# A nanobody against an HPr-rel-A system PqqD family protein

## The starting complex

The starting design was a 120-residue nanobody (VHH) that sat against its target, an HPr-rel-A system PqqD family protein from Pseudomonadota, almost entirely through CDR3. All structures and binding effects described here were computed, and none was measured. Residues are numbered sequentially along each chain, not by an antibody scheme.

Target: MALPRFSALPASALKRVSLGGLEAIYHVPSGITHLLAEPVPDLLDALAQLPPGESVTPAQVLALVAERFDIVGDEPGEAPEAVVAERLAELGALGLVVIARDA

Starting nanobody: EVQLVESGGGLVQPGGSLRLSCTTSTSLDSLYSLGWYRQAPGKQRELVASIRFERPPKYADSMKGRFTISRDNARNTVFLEMNNLTTEDTAVYYCNAKRAVGRGFKPLYWGQGTQVTVSS

Folding the sequences together gives this model.
């Protein structure tokens, strides 16, 4: 069973402005503006630092943000990777990241 | 928001000892865990030691027996006592805190770092 993978949108697809405790994120293709807090800006930054077209698993994203966040799952035994996967899937549903499955 | 300030770094000869301090802006009892990390030139930041509320200290294998982490709740301070230092211990040492518990992305707090240089 292949795990979902995630990658950044092209840089031109988002316009981002910091508003202190939030970030305004304009999605150019849809014209929708989102107001999103931590960890969304950090997740978007982590994906954007990858080579163009490269996709990563939730475990790889976890490693990319591990200096900024301790990622904690629910008892009993939710893996931290599942917490990351959930948040990335939510961003994918908003069109803010690309979700890839066995293409 | 937690502010951390490291001190006690400096130049020391091989075989020497040094005590690092990390003072926090909040009560140590309000923090889930505290720890020390280090980063040598050209290397990744690595755990040195950590301490959780009412748990035994945890040490990286290479530091076991030479380094001791401890806390002084009255002074909001965590210490790293380093003994039998070698040139391989040369690094910037960072204090780290975790404040929150529960599910999700929990922010980590870092100090500015204090330089430790072991040189003859």
């Amino acid at each position: 069973m292949a795990l979902p993978r995630f990658s950044a949108l092209p840089a031109s697809a988002l316009k981002r402005v910091s508003l202190g405790g939030l970030e305004a994120i304009y999605h150019v293709p849809s014209g929708i503006t989102h107001l999103l807090a931590e960890p969304v800006p950090d997740l978007l930054d982590a994906l954007a630092q990858l080579p163009p077209g490269e996709s990563v698993t939730p475990a790889q994203v976890l490693a990319l943000v591990a200096e900024r966040f301790d990622i904690v799952g629910d008892e009993p035994g939710e893996a931290p990777e599942a917490v990351v996967a959930e948040r990335l899937a939510e961003l994918g549903a908003l069109g803010l990241v690309v979700i890839a499955r066995d293409a | 928001e937690v502010q951390l300030v490291e001190s006690g770094g400096g130049l020391v000869q091989p075989g020497g000892s040094l005590r690092l301090s990390c003072t926090t802006s909040t009560s140590l009892d309000s923090l889930y865990s505290l720890g020390w990390y280090r980063q040598a030139p050209g290397k990744q930041r690595e755990l040195v030691a950590s301490i959780r509320f009412e748990r035994p200290p945890k040490y990286a294998d290479s530091m076991k027996g030479r380094f001791t982490i401890s806390r002084d709740n009255a002074r909001n301070t965590v210490f790293l006592e380093m003994n039998n230092l070698t040139t391989e211990d040369t690094a910037v040492y960072y204090c780290n805190a975790k404040r929150a518990v529960g599910r999700g992305f929990k922010p980590l707090y870092w100090g500015q770092g204090t330089q430790v240089t072991v040189s003859s």

CDR3 ran alongside the target's short strand, Phe69 to Ile71. Binder residues Gly104, Lys106 and Leu108 made backbone-to-backbone hydrogen bonds with target Val72, Asp70 and Arg68, respectively. The binder's Phe105 lay in a largely nonpolar pocket formed by Pro39, Leu43, Phe69, Ile71, Val83, Val84 and Arg87, while its Pro107 rested on Phe69. Salt bridges joined binder Arg103 to target Asp74, Glu78 and Glu86, and binder Lys98 to Asp70. From the framework, Trp110 hydrogen-bonded to the backbone of target Glu67.

Each variant was made from, and compared with, the best design so far, called the incumbent.

## The pocket and the neighboring strand

The F105T variant was predicted to engage the target far less strongly than the incumbent, the starting design. The phenyl ring had reached both the target's strand and its helical residues Leu43, Val83 and Val84, whereas threonine yielded no reliable pose. A short, partly polar side chain probably left too much of the pocket empty.

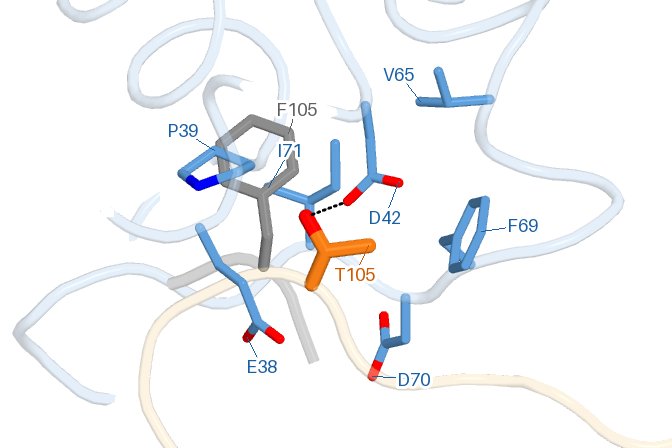
F105T near target Pro39, Phe69 and Ile71, with the old side chain gray, the new one orange and target residues blue. These views use one predicted model apiece and draw its polar contacts as dashes; only those that persist from model to model count as bonds in the text.

The L108K variant was expected to bind less avidly than the incumbent. Lysine retained leucine's backbone bond to target Arg68 and its packing on Arg68, Phe69 and Asp70, and even added a hydrogen bond to the Ala66 backbone. The contacts alone did not explain the loss, although a positive charge beside Arg68 may have been unwelcome.

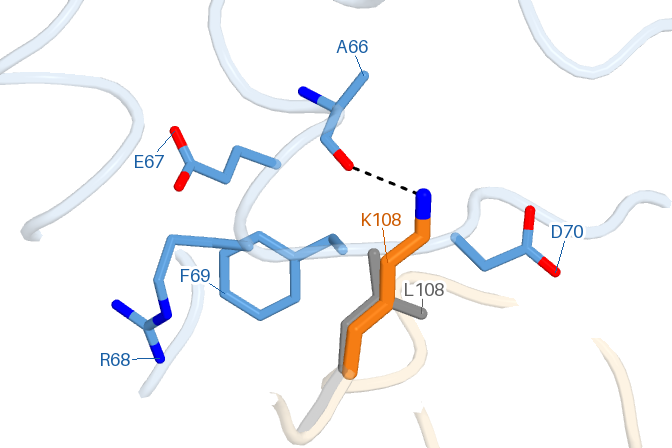
L108K beside target residues Ala66 to Asp70.

For G104V, the predicted outcome was a large loss of affinity. Glycine had bonded through its backbone to target Val72, and with valine the complex could not be placed with confidence. Glycine fits tight spaces and adopts backbone angles that are difficult for a branched residue, and either property may have mattered here.

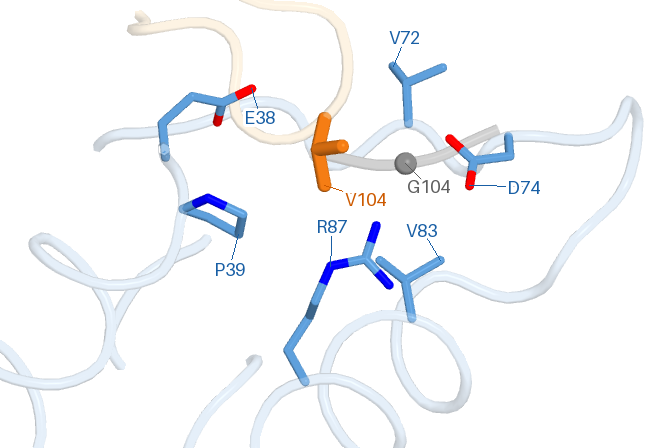
G104V with target Val72, Asp74 and Val83.

Computed against the incumbent, R103N/F105W/P107D was strongly negative for binding, and no dependable pose emerged. The mutations removed the charge that paired with target Asp74, Glu78 and Glu86, enlarged the ring in the pocket, and put an acid where proline had touched Phe69. Their separate effects could not be distinguished.

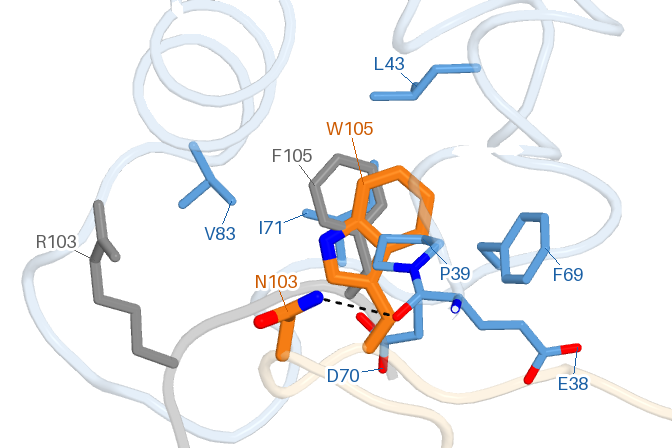
F105W and R103N with target Pro39, Leu43, Phe69, Ile71 and Val83.

The P107A variant outperformed the incumbent in predicted binding and replaced it. Alanine rested on target Phe69 just as proline had, and the main differences lay elsewhere. Binder Arg99 gained a salt bridge to Glu38, and binder Val101 settled against Glu38 and Phe69, while Trp110 lost its bond to Glu67. Removing proline's backbone constraint may have let the loop fit more closely.

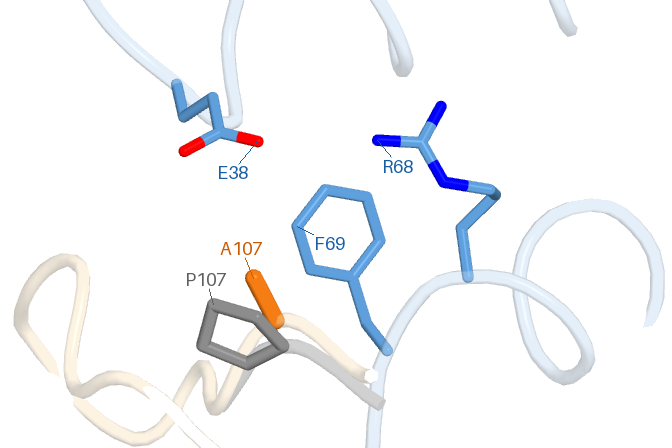
P107A with target Glu38, Arg68 and Phe69.

The F105L variant was modelled as engaging the target much less strongly than the new incumbent. Phenylalanine had contacted target Pro39, Leu43, Phe69, Ile71, Val83 and Val84, but leucine produced no credible complex. Hydrophobicity alone therefore seemed insufficient, and the pocket probably required the size and flat shape of a ring.

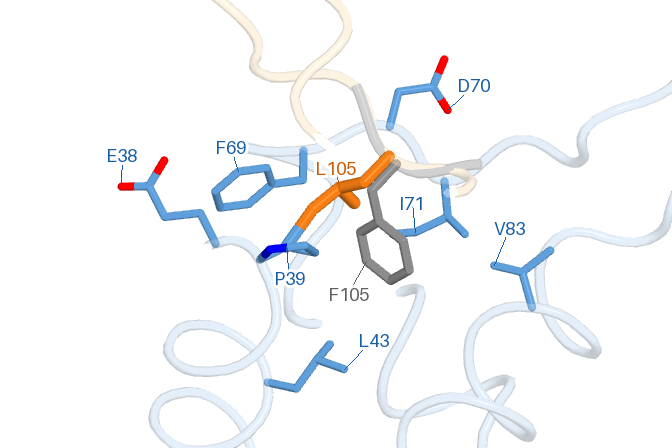
F105L among target Pro39, Leu43, Phe69, Ile71 and Val83.

The G104L/L108P variant was likely to bind far less avidly than the incumbent, and its position on the target was unresolved. Both original residues had made backbone bonds, to target Val72 and Arg68. Proline lacks an amide hydrogen for strand pairing, and leucine may have posed the same problem as valine at position 104. Either could have accounted for the result.

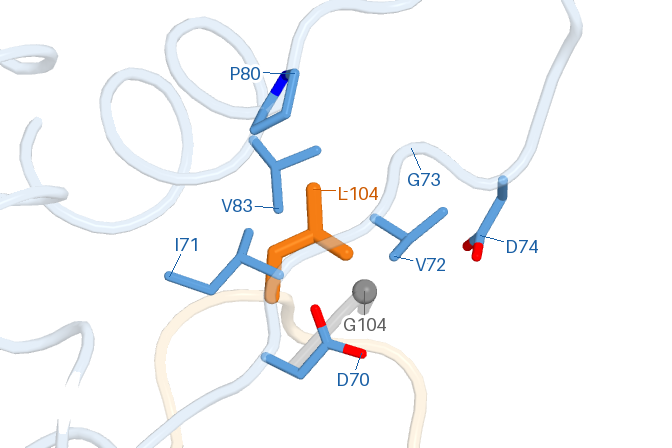
G104L, laid onto the earlier design's pose, near target Ile71, Val72 and Gly73.

## The charged surfaces around the pocket

For F53Y/A107E, the prediction was essentially no change in affinity, and the incumbent stayed. Binder position 53, in CDR2, made no persistent target contact with either ring. Glu107 kept alanine's contact with target Phe69 and formed a salt bridge to Arg68, but also lay close to the like-charged Glu38. The attraction and repulsion may have cancelled.

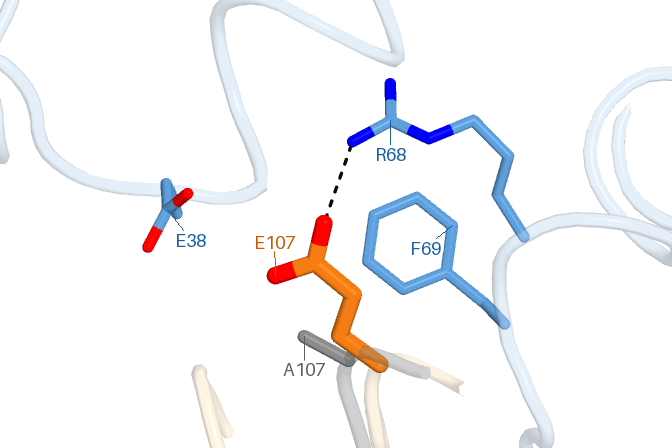
A107E with target Glu38, Arg68 and Phe69.

Computed against the incumbent, F105Y/K106R/A107R was positive for binding, and all three mutations were carried forward. Arg107 still touched target Phe69, but also lay against Glu38 and formed salt bridges with Glu38 and Asp42. Arg106 kept the backbone bond to Asp70, with its packing shifted from Asp70 to Val72. Tyr105 remained in the pocket but lost contact with Leu43 and Val84. The new salt bridges were a plausible source of the gain, although this variant did not isolate them.

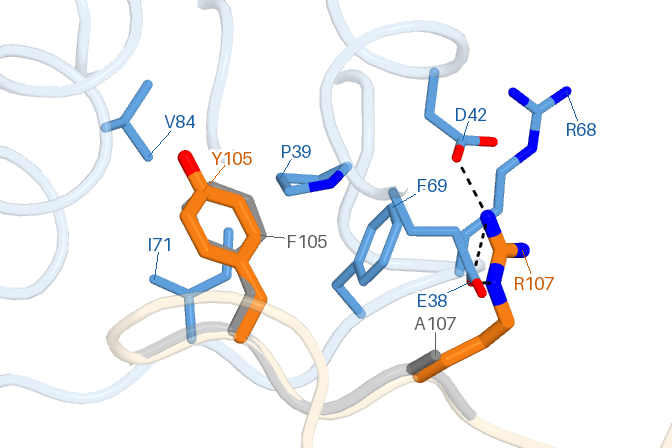
F105Y and A107R with target Glu38, Pro39, Asp42, Phe69 and Ile71.

The R103P variant underperformed this incumbent in predicted binding. Arginine had lain on target Asp74 and paired with Asp74, Glu78 and Glu86, whereas proline only grazed Asp74 and Val83. This acidic cluster appeared to favor a long, positively charged side chain.

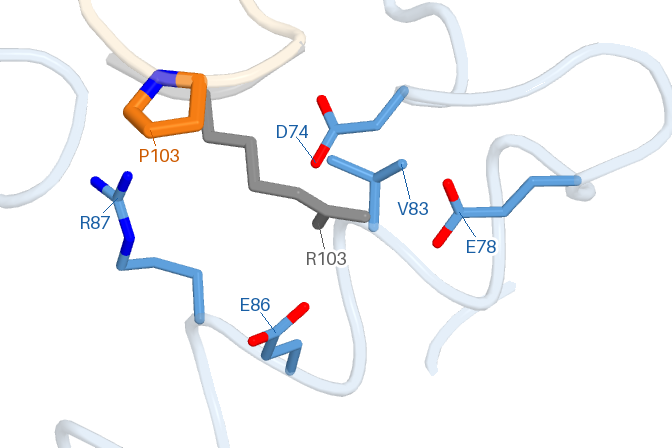
R103P with target Asp74, Glu78, Val83 and Glu86.

The R103P/Y105F/R106V variant was predicted to engage the target less strongly than the incumbent. Pro103 again gave up the salt bridges, this time resting on target Arg87 and hydrogen-bonding to it through the backbone. Compared with tyrosine, Phe105 gained Leu43 and Arg87 but lost Val83. Val106 preserved arginine's backbone bond to Asp70 and contact with Val72. Since R103P was unfavorable alone, it may have masked any benefit from the other two mutations.

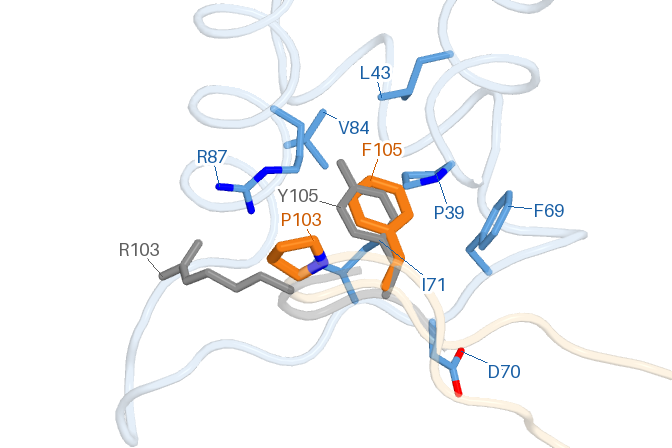
Y105F and R103P with target Pro39, Leu43, Phe69, Ile71 and Arg87.

## The surface around target Glu38 and Phe69

The R107Y variant was expected to bind less avidly than the incumbent. Tyrosine lay against target Glu38, Asp42, Arg68 and Phe69 and hydrogen-bonded to Asp42, but could not reproduce arginine's salt bridges. Nearby, binder Val101 exchanged Phe69 for Pro39, and Tyr105 gained Leu43. The broader packing apparently did not make up for the lost charge.

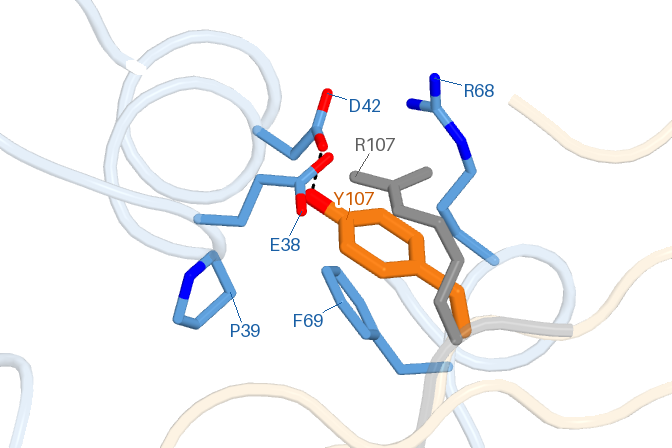
R107Y with target Glu38, Asp42, Arg68 and Phe69.

For R107H, the predicted outcome was a loss of affinity. Histidine kept the packing on target Glu38 and Phe69, but a hydrogen bond to Glu38 replaced the salt bridges to Glu38 and Asp42. Histidine is shorter than arginine and mostly neutral at physiological pH, so this result also suggested that charge and reach mattered.

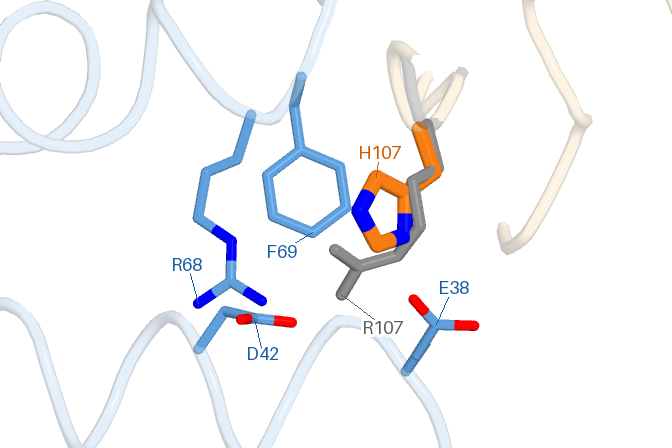
R107H with target Glu38, Asp42, Arg68 and Phe69.

Computed against the incumbent, L108F was negative for binding. Phenylalanine preserved leucine's backbone bond to target Arg68 and its packing on Arg68, Phe69 and Asp70, and additionally touched Glu67. As with lysine, an extra contact brought no benefit. The reason was unclear, but leucine may simply have fitted this surface better than either longer side chain.

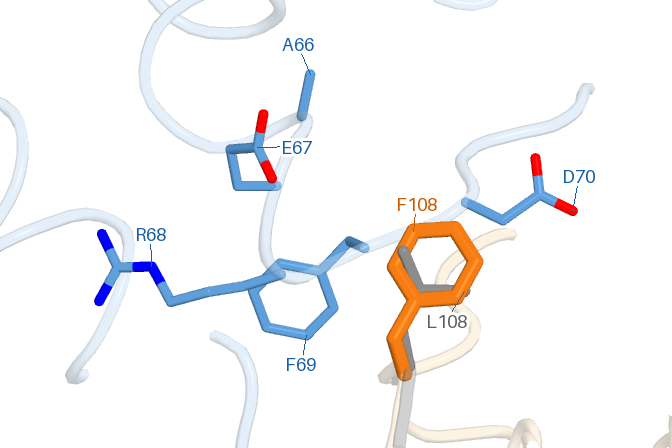
L108F beside target residues Ala66 to Asp70.

The R103N/L108F variant fell far below the incumbent in predicted binding. Phe108 made the same contacts as in the single mutant. Asn103 lost the salt bridges to the acidic cluster and merely brushed target Asp74, Val83 and Arg87, while binder Arg107 no longer packed on Glu38. The deficit was larger than with L108F alone, which pointed to an additional cost of replacing Arg103.

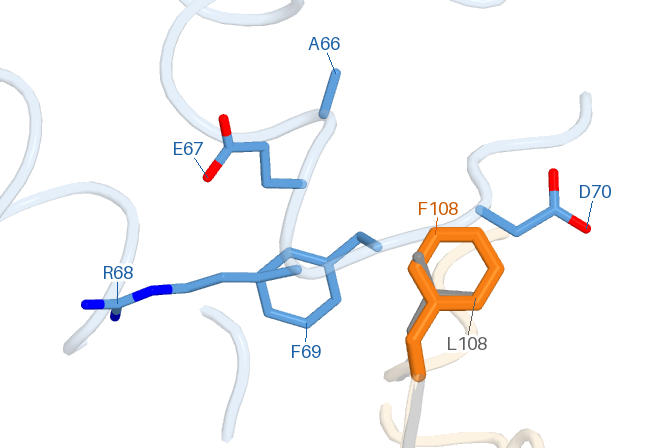
L108F, in the R103N/L108F variant, with target Glu67, Arg68, Phe69 and Asp70.

## The CDR3 loop across the pocket

The Y105D/R107Y/L108P variant was modelled as engaging the target far less strongly than the incumbent, with no trustworthy pose. Aspartate replaced the ring in the nonpolar pocket, tyrosine removed the charge facing target Glu38 and Asp42, and proline threatened the backbone bond to Arg68. Only R107Y had been tested alone, and its smaller penalty suggested that at least one of the others contributed.

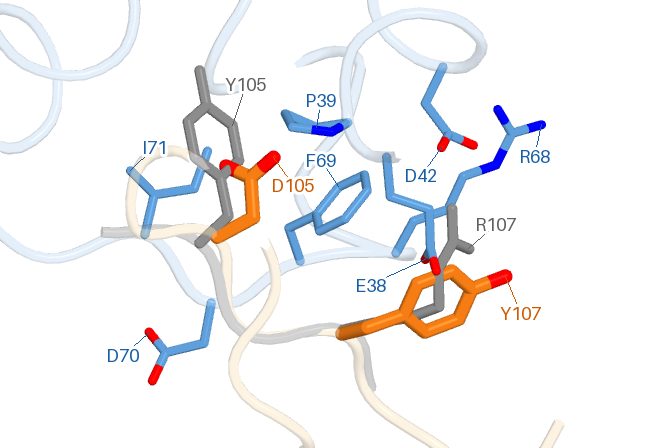
Y105D and R107Y, laid onto the earlier design's pose, with target Glu38, Pro39, Asp42, Phe69 and Ile71.

The G104Y/Y105S/R107Q variant was likely to bind much less avidly than the incumbent, and again no convincing complex formed. It placed a bulky ring on the residue bonded to target Val72, a small polar group at the pocket position, and a neutral amide in place of the arginine paired with Glu38 and Asp42. Each resembled an earlier unfavorable mutation, but none could be singled out.

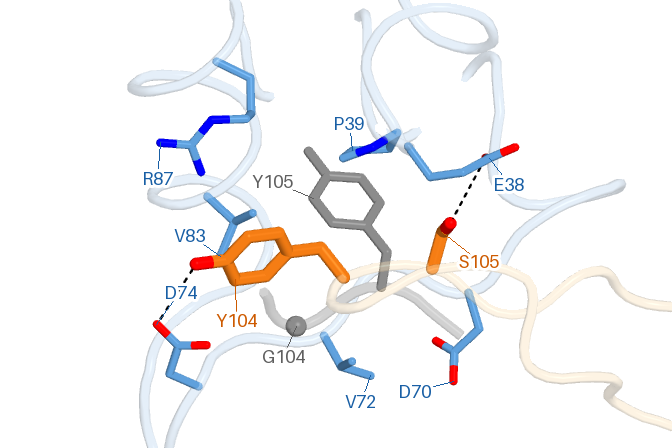
G104Y and Y105S with target Pro39, Asp70, Val72 and Val83.

For G102A/Y105F, the predicted outcome was a gain of affinity, and the variant became the incumbent. Phe105 retained tyrosine's contacts with target Pro39, Phe69, Ile71 and Val83 and added Val84 and Arg87. Position 102 stayed peripheral, with glycine skimming Arg87 and alanine skimming Glu38 and Pro39. The ring may have seated better without its hydroxyl, or alanine may have steadied the loop. The two effects were not separated.

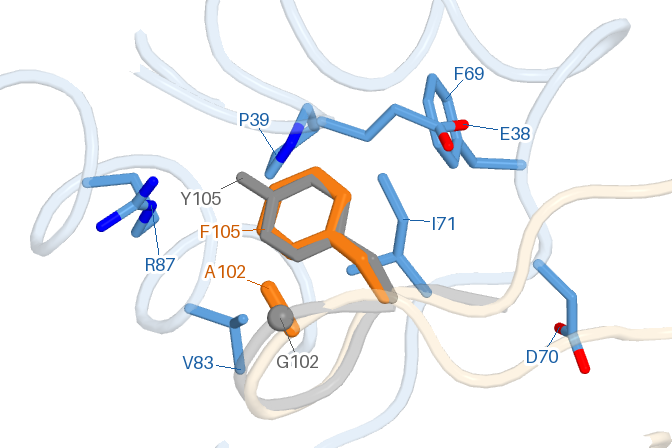
Y105F and G102A with target Glu38, Pro39, Phe69, Ile71, Val83 and Arg87.

The V101Y variant greatly underperformed the incumbent in predicted binding. Valine had touched both target Glu38 and Phe69, whereas tyrosine kept only Glu38. Binder Arg99 also lost its salt bridge to Glu38, and binder Arg103 came close to the like-charged target Arg87. The larger side chain probably displaced the surrounding loop.

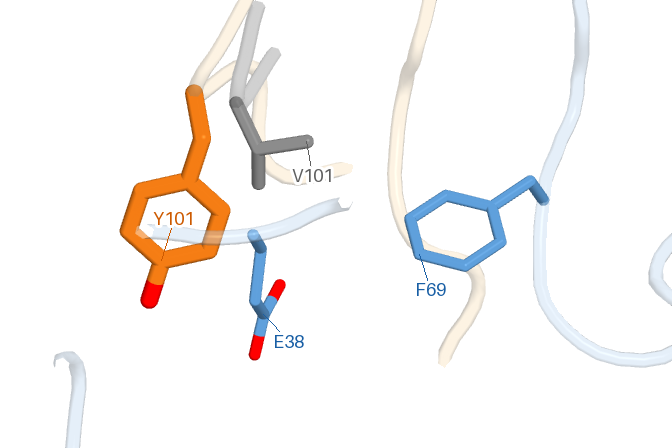
V101Y with target Glu38 and Phe69.

## What the target wants from a binder

The best design was the incumbent produced by G102A/Y105F. It differed from the start by G102A/K106R/P107R, with position 105 back at phenylalanine. Its predicted binding was far better than that of the starting design, and its interface was modelled with confidence.

Best design: EVQLVESGGGLVQPGGSLRLSCTTSTSLDSLYSLGWYRQAPGKQRELVASIRFERPPKYADSMKGRFTISRDNARNTVFLEMNNLTTEDTAVYYCNAKRAVARGFRRLYWGQGTQVTVSS

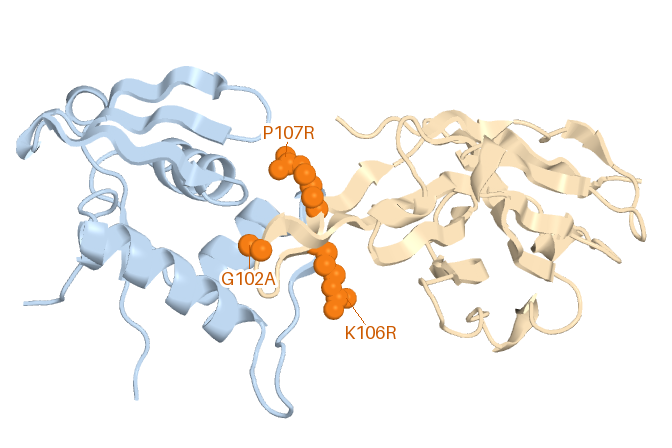
The whole complex, with the target pale blue, the binder pale orange and side chains that differ from the start shown as orange spheres.

The predictions favored a CDR3 that paired through its backbone, at positions 104, 106 and 108, with target Val72, Asp70 and Arg68, and that placed an aromatic ring at 105 in the pocket between Pro39, Phe69, Ile71 and Val83. Phenylalanine was the best-supported choice, and tyrosine was tolerated. The preferred neighbors were glycine at 104, a compact valine at 101 against Glu38 and Phe69, and leucine at 108.

Around this core, the predictions favored positive charges facing the target's acids: Arg103 for Asp74, Glu78 and Glu86, and Arg107 for Glu38 and Asp42. Binder Arg99 also paired with Glu38, and Lys98 and Arg106 with Asp70, although these bridges were not tested individually. One like-charge pairing remained, between binder Glu1 and target Glu38.

The computed results argued against small or aliphatic residues at binder position 105, side chains at 104, a bulky ring at 101, lysine or phenylalanine at 108, proline at 107, and neutral replacements for Arg103 or Arg107. Proline at 108 and tryptophan or aspartate at 105 appeared only in unfavorable combinations, so the evidence against them was weaker. Extra contacts did not by themselves improve predicted binding, which seemed to depend more on loop shape, pocket fit and complementary charge.